# A minibinder against a plant ACT-like domain

How does a small protein hold on to a surface that is part greasy helix and part exposed strand? Leucines and valines favor nonpolar cover, backbone groups need hydrogen-bond partners, and the charges around them give up water only at a price. That was the problem posed by our target, the ACT-like domain of a plant bHLH transcription factor.

The target sequence: MASKLQKRMTLRRKLHVLKTLTNSKSEVKVEKVGEEFLVRVTCKKGQDVLVSILEAFEEMGLNVLQARVSCNYFLNIEAIVKAQDQGIDVREITQAVHKAIGKQDGEGTQIL

The starting minibinder: SLAEAARRARREAKRREVAQAAYFLARQNRRLLREAGLNPDDYEDPYEVAEELVEEVVEAAPDSDDFEVPFSRLLPPPQ

Predicted starting complex, target first:
Amino acid sequence: MASKLQKRMTLRRKLHVLKTLTNSKSEVKVEKVGEEFLVRVTCKKGQDVLVSILEAFEEMGLNVLQARVSCNYFLNIEAIVKAQDQGIDVREITQAVHKAIGKQDGEGTQIL
Amino acid sequence: SLAEAARRARREAKRREVAQAAYFLARQNRRLLREAGLNPDDYEDPYEVAEELVEEVVEAAPDSDDFEVPFSRLLPPPQ
Repeated sequence: MASKLQKRMTLRRKLHVLKTLTNSKSEVKVEKVGEEFLVRVTCKKGQDVLVSILEAFEEMGLNVLQARVSCNYFLNIEAIVKAQDQGIDVREITQAVHKAIGKQDGEGTQIL
Repeated sequence: SLAEAARRARREAKRREVAQAAYFLARQNRRLLREAGLNPDDYEDPYEVAEELVEEVVEAAPDSDDFEVPFSRLLPPPQ
């Protein structure tokens, strides 16, 4: 009988690999600089990922002040954005961008 | 040939992705001008700029799915 401990360790390794693949395919860094936010995104290529991120900015009331996009093995976005109204912080932008990227990865996962 | 079809498909996908983003920013441009109390019709049409930018990006590397776009050309002048 394979030990229950050995099976649990194997499951934890599988879970870690799945988390690493998910996290290693996207990275979102947001920094507040004065009243602006520098948003840096690296994620795997996908249809509509760029547009989904821009739509997330619009939904949060962020105006894009500068943007540079490059696509080479990964999609890389560098944007400077400014909130139309105060009350938006780094964490909210980071979460919204991750959510926008996640929409393109999971067809069967919809927000109800 | 398959190689030619693949190059064409990559070019078209690149064009579509850049165009979608460019048109999004063109819409923002006109909105920002209106919010500043300006008439957007007094300024260069950002949708025409967007179309030019898309073509420039595609022609810079026509056989590659790589691109780099400084979308700042689609922003209104500072107010």

Every structure and binding effect here came from calculation, and none from experiment.

At the start, the binder's first helix lay across the target's L50, V51, L54 and V64, while a short binder strand and the adjoining loop paired with the target's backbone from A67 to C71. Each design made two swaps in the incumbent, the best sequence so far. Swaps always refer to binder residues.

## The helix face and the strand edge

We began with Q28M and E68R, and predicted affinity fell. Methionine still lay against the target's N63 and V64, but lacked glutamine's hydrogen bond to the V64 backbone. On the binder's strand, arginine kept contact with the target's S70 while giving up the salt bridge to its R68. Either loss could have mattered.

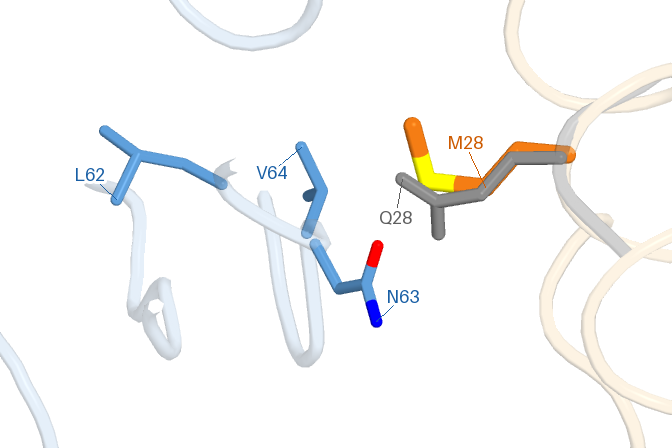
Q28M beside the target's L62, N63 and V64, with the old side chain gray, the new one orange and target residues blue. Throughout, dashed lines are the polar contacts of just the one model drawn; some don't hold up in repeat predictions, and the text doesn't count them.

With Q20V and V69E, predicted affinity fell steeply, and the binder could no longer be placed reliably. Q20 had rested on the target's V51, and the binder's V69 had paired backbones with the target's own V69. Glutamate can make the same backbone bonds, but it favors strands less and brings a charge, which may have unsettled the pairing.

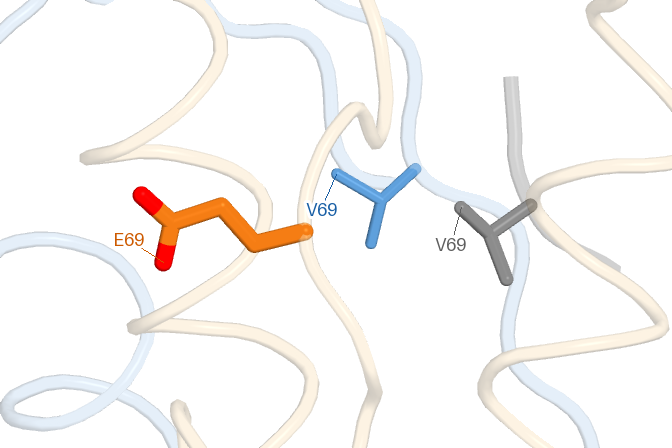
V69E laid onto the incumbent's pose, next to the target's V69.

Next came V49A and P70S. Predicted affinity rose, and this became the incumbent. Position 49, in the binder's second helix, had no lasting target contact, and position 70 only grazed the target's A67 and R68, before and after. The binder's L75 gained contact with the target's Q66, while E68 lost its salt bridge. Removing proline may have relaxed the strand, though neither swap was tested alone.

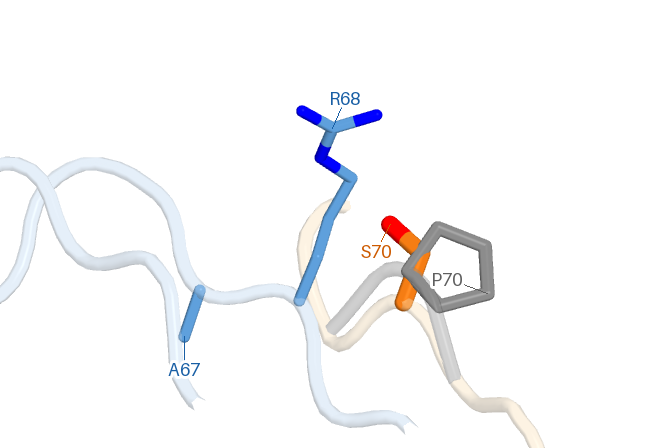
P70S near the target's A67 and R68.

## Along the first helix

A21E with F24N brought a large fall in predicted affinity and left no dependable model of the complex. A21 had sat against the target's L50, and F24 had spread over its L54, E55 and E58. A charge pressed against leucine and a short amide replacing a broad ring would both plausibly spoil that nonpolar cover.

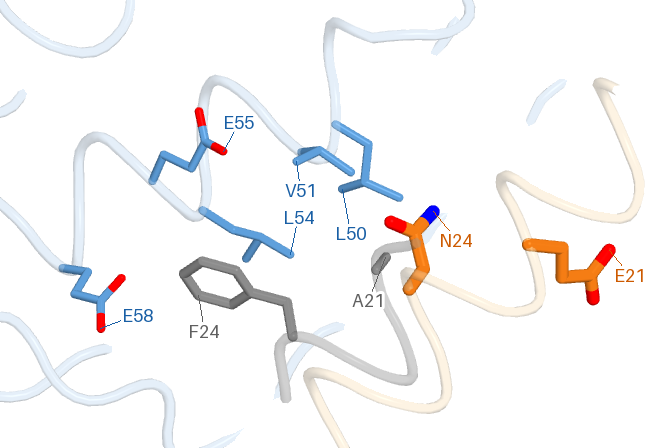
F24N and A21E laid onto the incumbent's pose, with the target's L50, V51, L54, E55 and E58.

Predicted affinity also dropped sharply for R31S and L32N, with the binding position unresolved. Both original residues had met the target's N63, R31 through a hydrogen bond and L32 through packing. Serine may have been too short to reach, and both replacements favor a helix less than the originals.

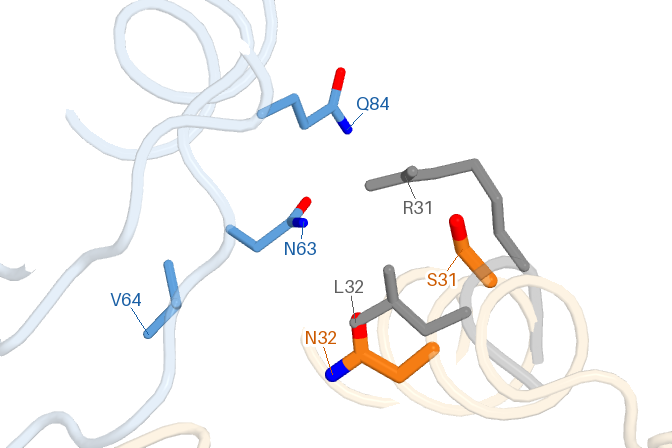
L32N and R31S superimposed on the incumbent's pose, near the target's N63, V64 and Q84.

The pairing of E17D with F67A sent predicted affinity far down, again without a trustworthy arrangement. E17 had only brushed the target's G46, L50 and L75. F67, on the binder's strand, had covered the target's V69 and C71 and bonded to the C71 backbone. Alanine could replace little of that ring's surface, making it the likelier cause.

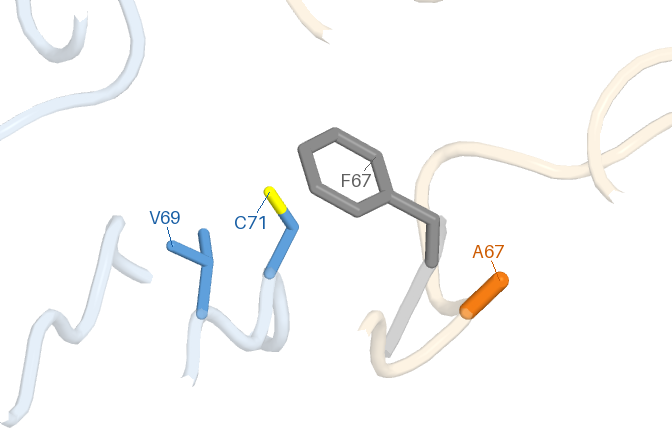
F67A facing the target's V69 and C71.

When E17R was combined with Q28L, predicted affinity fell a long way and no convincing complex emerged. Leucine, like methionine earlier, could not supply Q28's hydrogen bond to the backbone of the target's V64. The charge reversal at the binder's position 17 may have added to the cost.

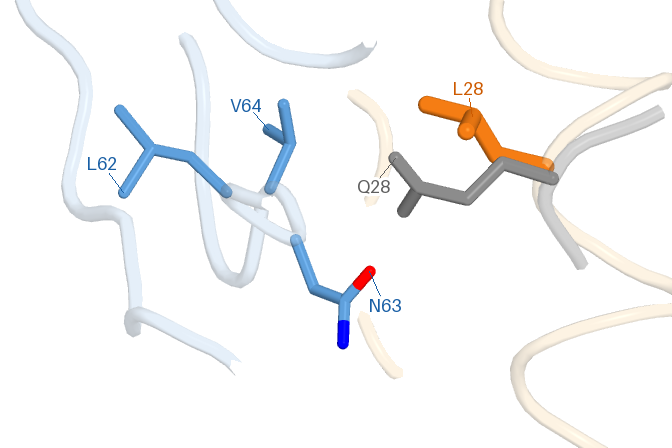
Q28L placed on the incumbent's pose, beside the target's L62, N63 and V64.

Then came E17A and F24Y, with another steep fall in predicted affinity and an uncertain placement. Tyrosine added only a hydroxyl to the ring that had covered the target's L54, E55 and E58, and that group may have fitted poorly. But every replacement of E17 so far had accompanied a large fall, so its light contacts may have understated its role.

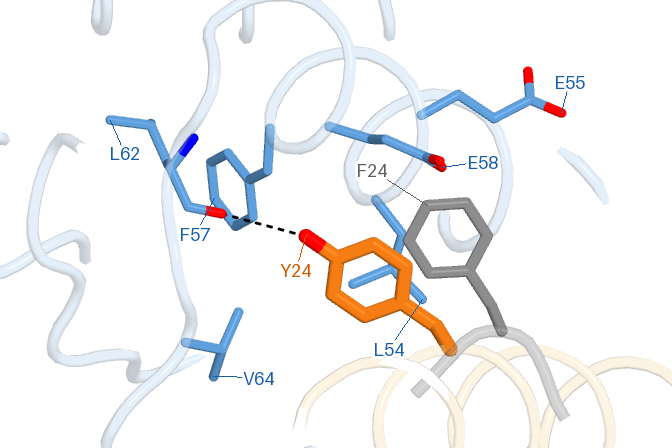
F24Y among the target's L54, E55, F57, E58, L62 and V64.

## Around the helical contact

A19S and P46S raised predicted affinity and gave us a new incumbent. Neither position, in the binder's first and second helices respectively, held a steady target contact before or after. Elsewhere, the binder's R16 gained a salt bridge to the target's D48, and R27 lost one to its E58. The helices may have settled differently, but the contacts did not explain the gain.

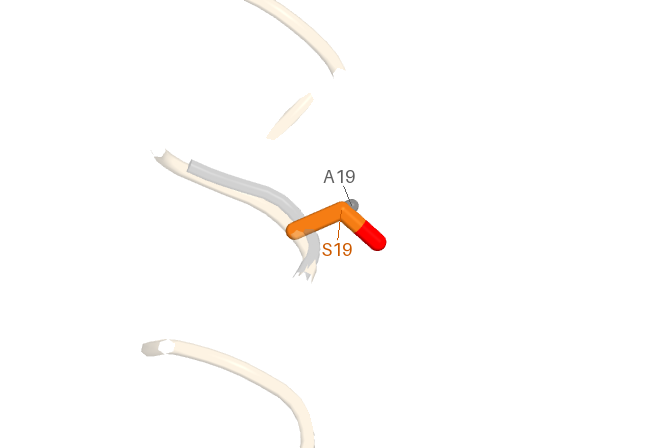
A19S, with no target residue close enough to draw.

For L25A with L32I, predicted affinity fell heavily. L25 had leaned on the target's V64, which alanine no longer reached, and the binder's L75 lost contact with V64 too. Isoleucine at 32 skimmed the target's N63 just as leucine had. R27 regained its bridge to the target's E58, but uncovering V64 probably mattered more.

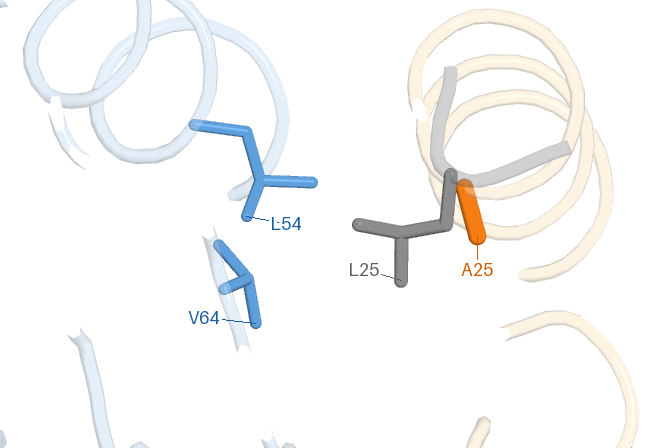
L25A opposite the target's L54 and V64.

R31M together with F67L lowered predicted affinity greatly. Methionine lost the hydrogen bond to the target's N63 and only grazed its E58. Leucine kept the backbone bond to the target's C71 but stopped packing on V69 and C71. The binder's Q20 also lost a hydrogen bond to the target's D48, and gains at L25, R27 and F71 did not compensate. Keeping the backbone bond was apparently not enough.

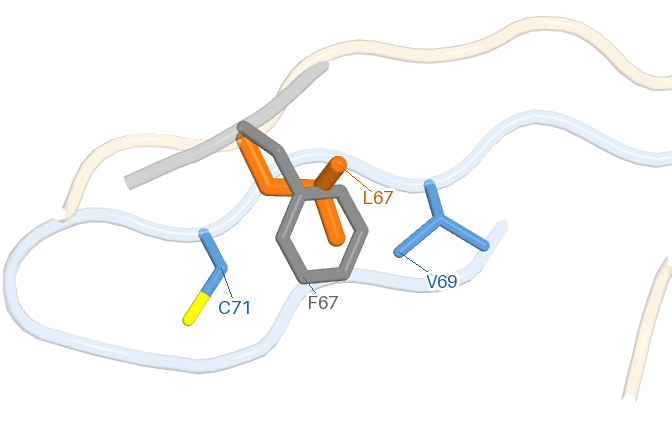
F67L beside the target's V69 and C71.

After Q28R and F71L, predicted affinity fell. Arginine hydrogen-bonded to the target's N63 and L62 backbone, but abandoned V64. In the binder's loop, leucine held on to the target's A67 yet lost the ring's contact with V69. The binder's L25 also shifted from the target's V64 to L54, and R31 from N63 to E58. The new contacts seemed a poor exchange, though the swaps could not be separated.

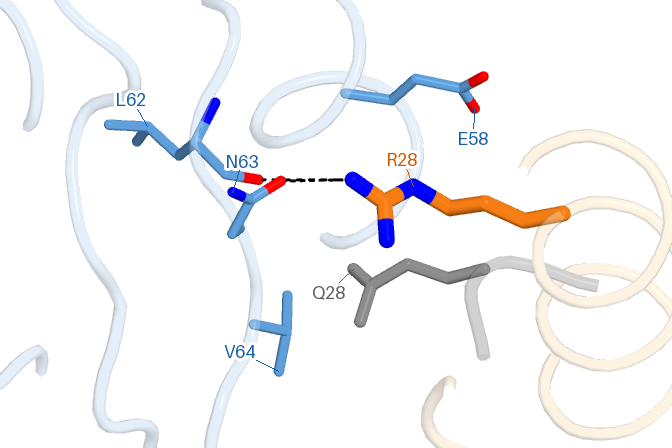
Q28R with the target's E58, L62, N63 and V64.

## The strand and the charged rim

E17D returned, now with F67N, and predicted affinity plunged, leaving the binder without a well-defined position. In this incumbent E17 had packed on the target's L50, which a shorter acid might reach less well. Asparagine, like alanine and leucine, offered no flat ring to cover the target's V69 and C71.

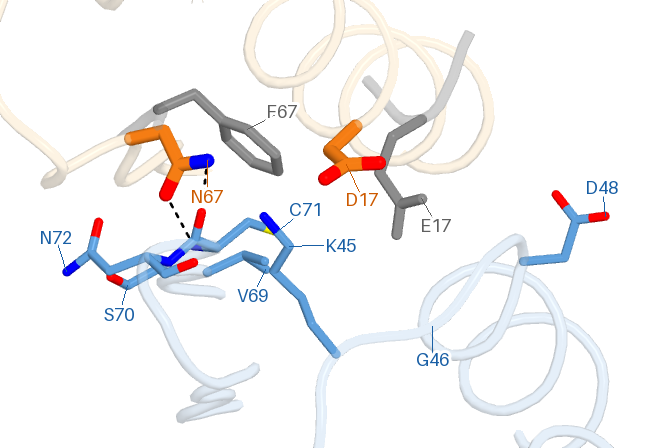
F67N and E17D, with target residues including K45, D48, V69 and C71.

With F24R and D66N, predicted affinity held about level. Arginine still packed on the target's L54 and E55 and formed a salt bridge with E58. Its long stem and charged tip may suit this mixed patch in a way that asparagine and tyrosine did not. N66, in a binder loop, stayed against the target's N72 and added a hydrogen bond to K45. Elsewhere, Q20 lost its bond to the target's D48, while R27 bridged to E58 and the two V69 residues packed together. One swap could have masked the other, and the incumbent stayed.

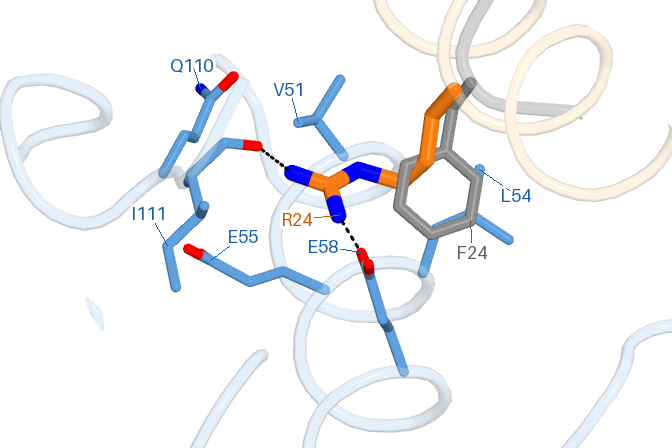
F24R near target residues including V51, L54, E55 and E58.

L25E and E68R produced a large fall in predicted affinity, with no credible docking. E68 had by now only brushed the target's V69 and S70, whereas L25 had packed on its V64. A carboxylate against that valine was the stronger suspect, although E68R had also featured in an earlier fall.

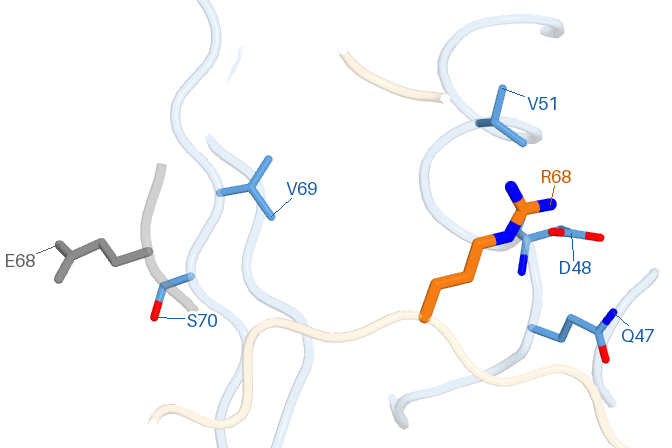
E68R overlaid on the incumbent's pose, with the target's Q47, D48, V51, V69 and S70.

Predicted affinity was essentially unchanged by R16S and A61D, which were not kept. Serine gave up the salt bridge to the target's D48, and position 61, in a binder loop, stayed clear of the target. That bridge may have been worth little, as is common when water competes for both charges.

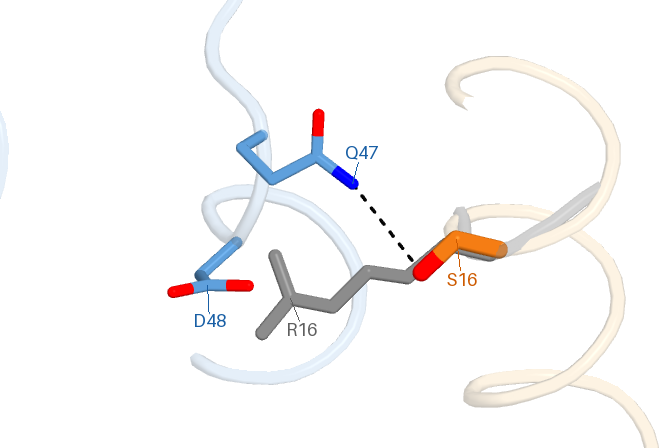
R16S near the target's Q47 and D48.

L32V with E68H likewise left predicted affinity flat and the incumbent in place. Valine grazed the target's N63 as leucine had, histidine settled against its S70, and the binder's L25 added contact with L54. Since a branched residue was tolerated at 32, the earlier fall with L25A and L32I probably owed more to L25A.

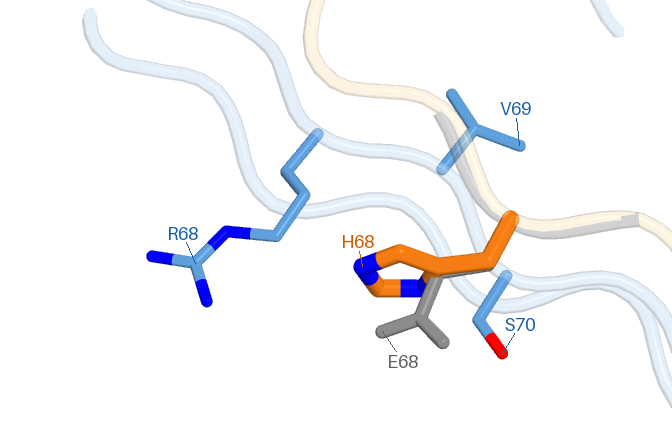
L32V's partner swap, E68H, beside the target's R68, V69 and S70.

With N29R and P76F, predicted affinity rose, and the design took over as incumbent. Position 29, on the first helix, made no steady target contact with either residue, and phenylalanine in the binder's loop touched the target's L65 as lightly as proline had. Arginine favors helices more than asparagine does, but the contacts offered no explanation.

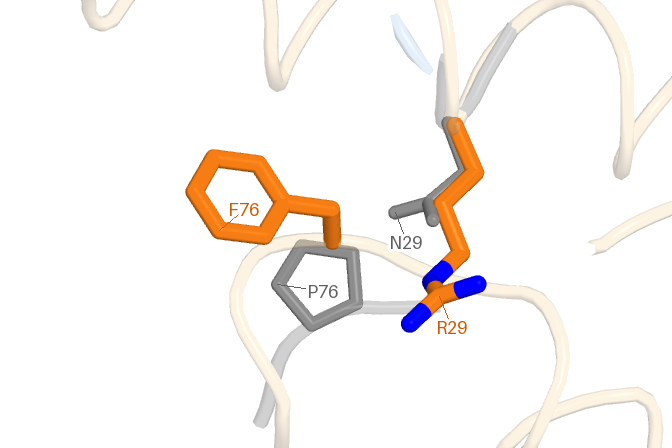
P76F and N29R, with no target residue within drawing range.

## The whole interface

That design was the best overall, carrying A19S, N29R, P46S, V49A, P70S and P76F. Its interface was modelled with confidence, and its predicted affinity stood far above the start.

Its sequence: SLAEAARRARREAKRREVSQAAYFLARQRRRLLREAGLNPDDYEDSYEAAEELVEEVVEAAPDSDDFEVSFSRLLFPPQ

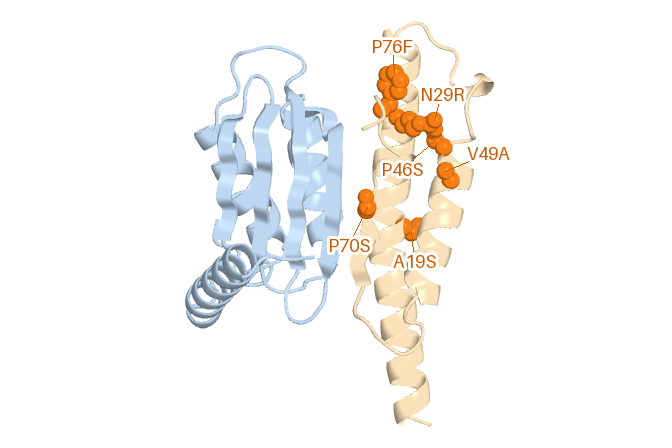
The final complex, with the target pale blue, the binder pale orange and side chains that differ from the start as orange spheres.

So what did this target want? With the caution that swaps always came in pairs, the predictions favored a helix that covered the target's nonpolar patch: small A21 on L50, L25 on V64, and F24 across L54, E55 and E58, where arginine was also tolerated alongside D66N. They favored glutamine at 28 to bond with the target's V64 backbone, R31 to reach its N63, and retaining E17 and Q20 near its L50 and V51.

Along the strand edge, they favored backbone pairing through the binder's F67, V69 and F71, with both rings covering the target's V69. Binder positions 16, 32, 66 and 68 accepted some replacements.

The predictions argued against putting charge at binder positions 21, 25 or 69, shrinking L25 or either of those rings, and using asparagine or tyrosine at 24. Every predicted gain came from leaving the main contacts intact and changing residues with little or no target contact, with a proline removed each time.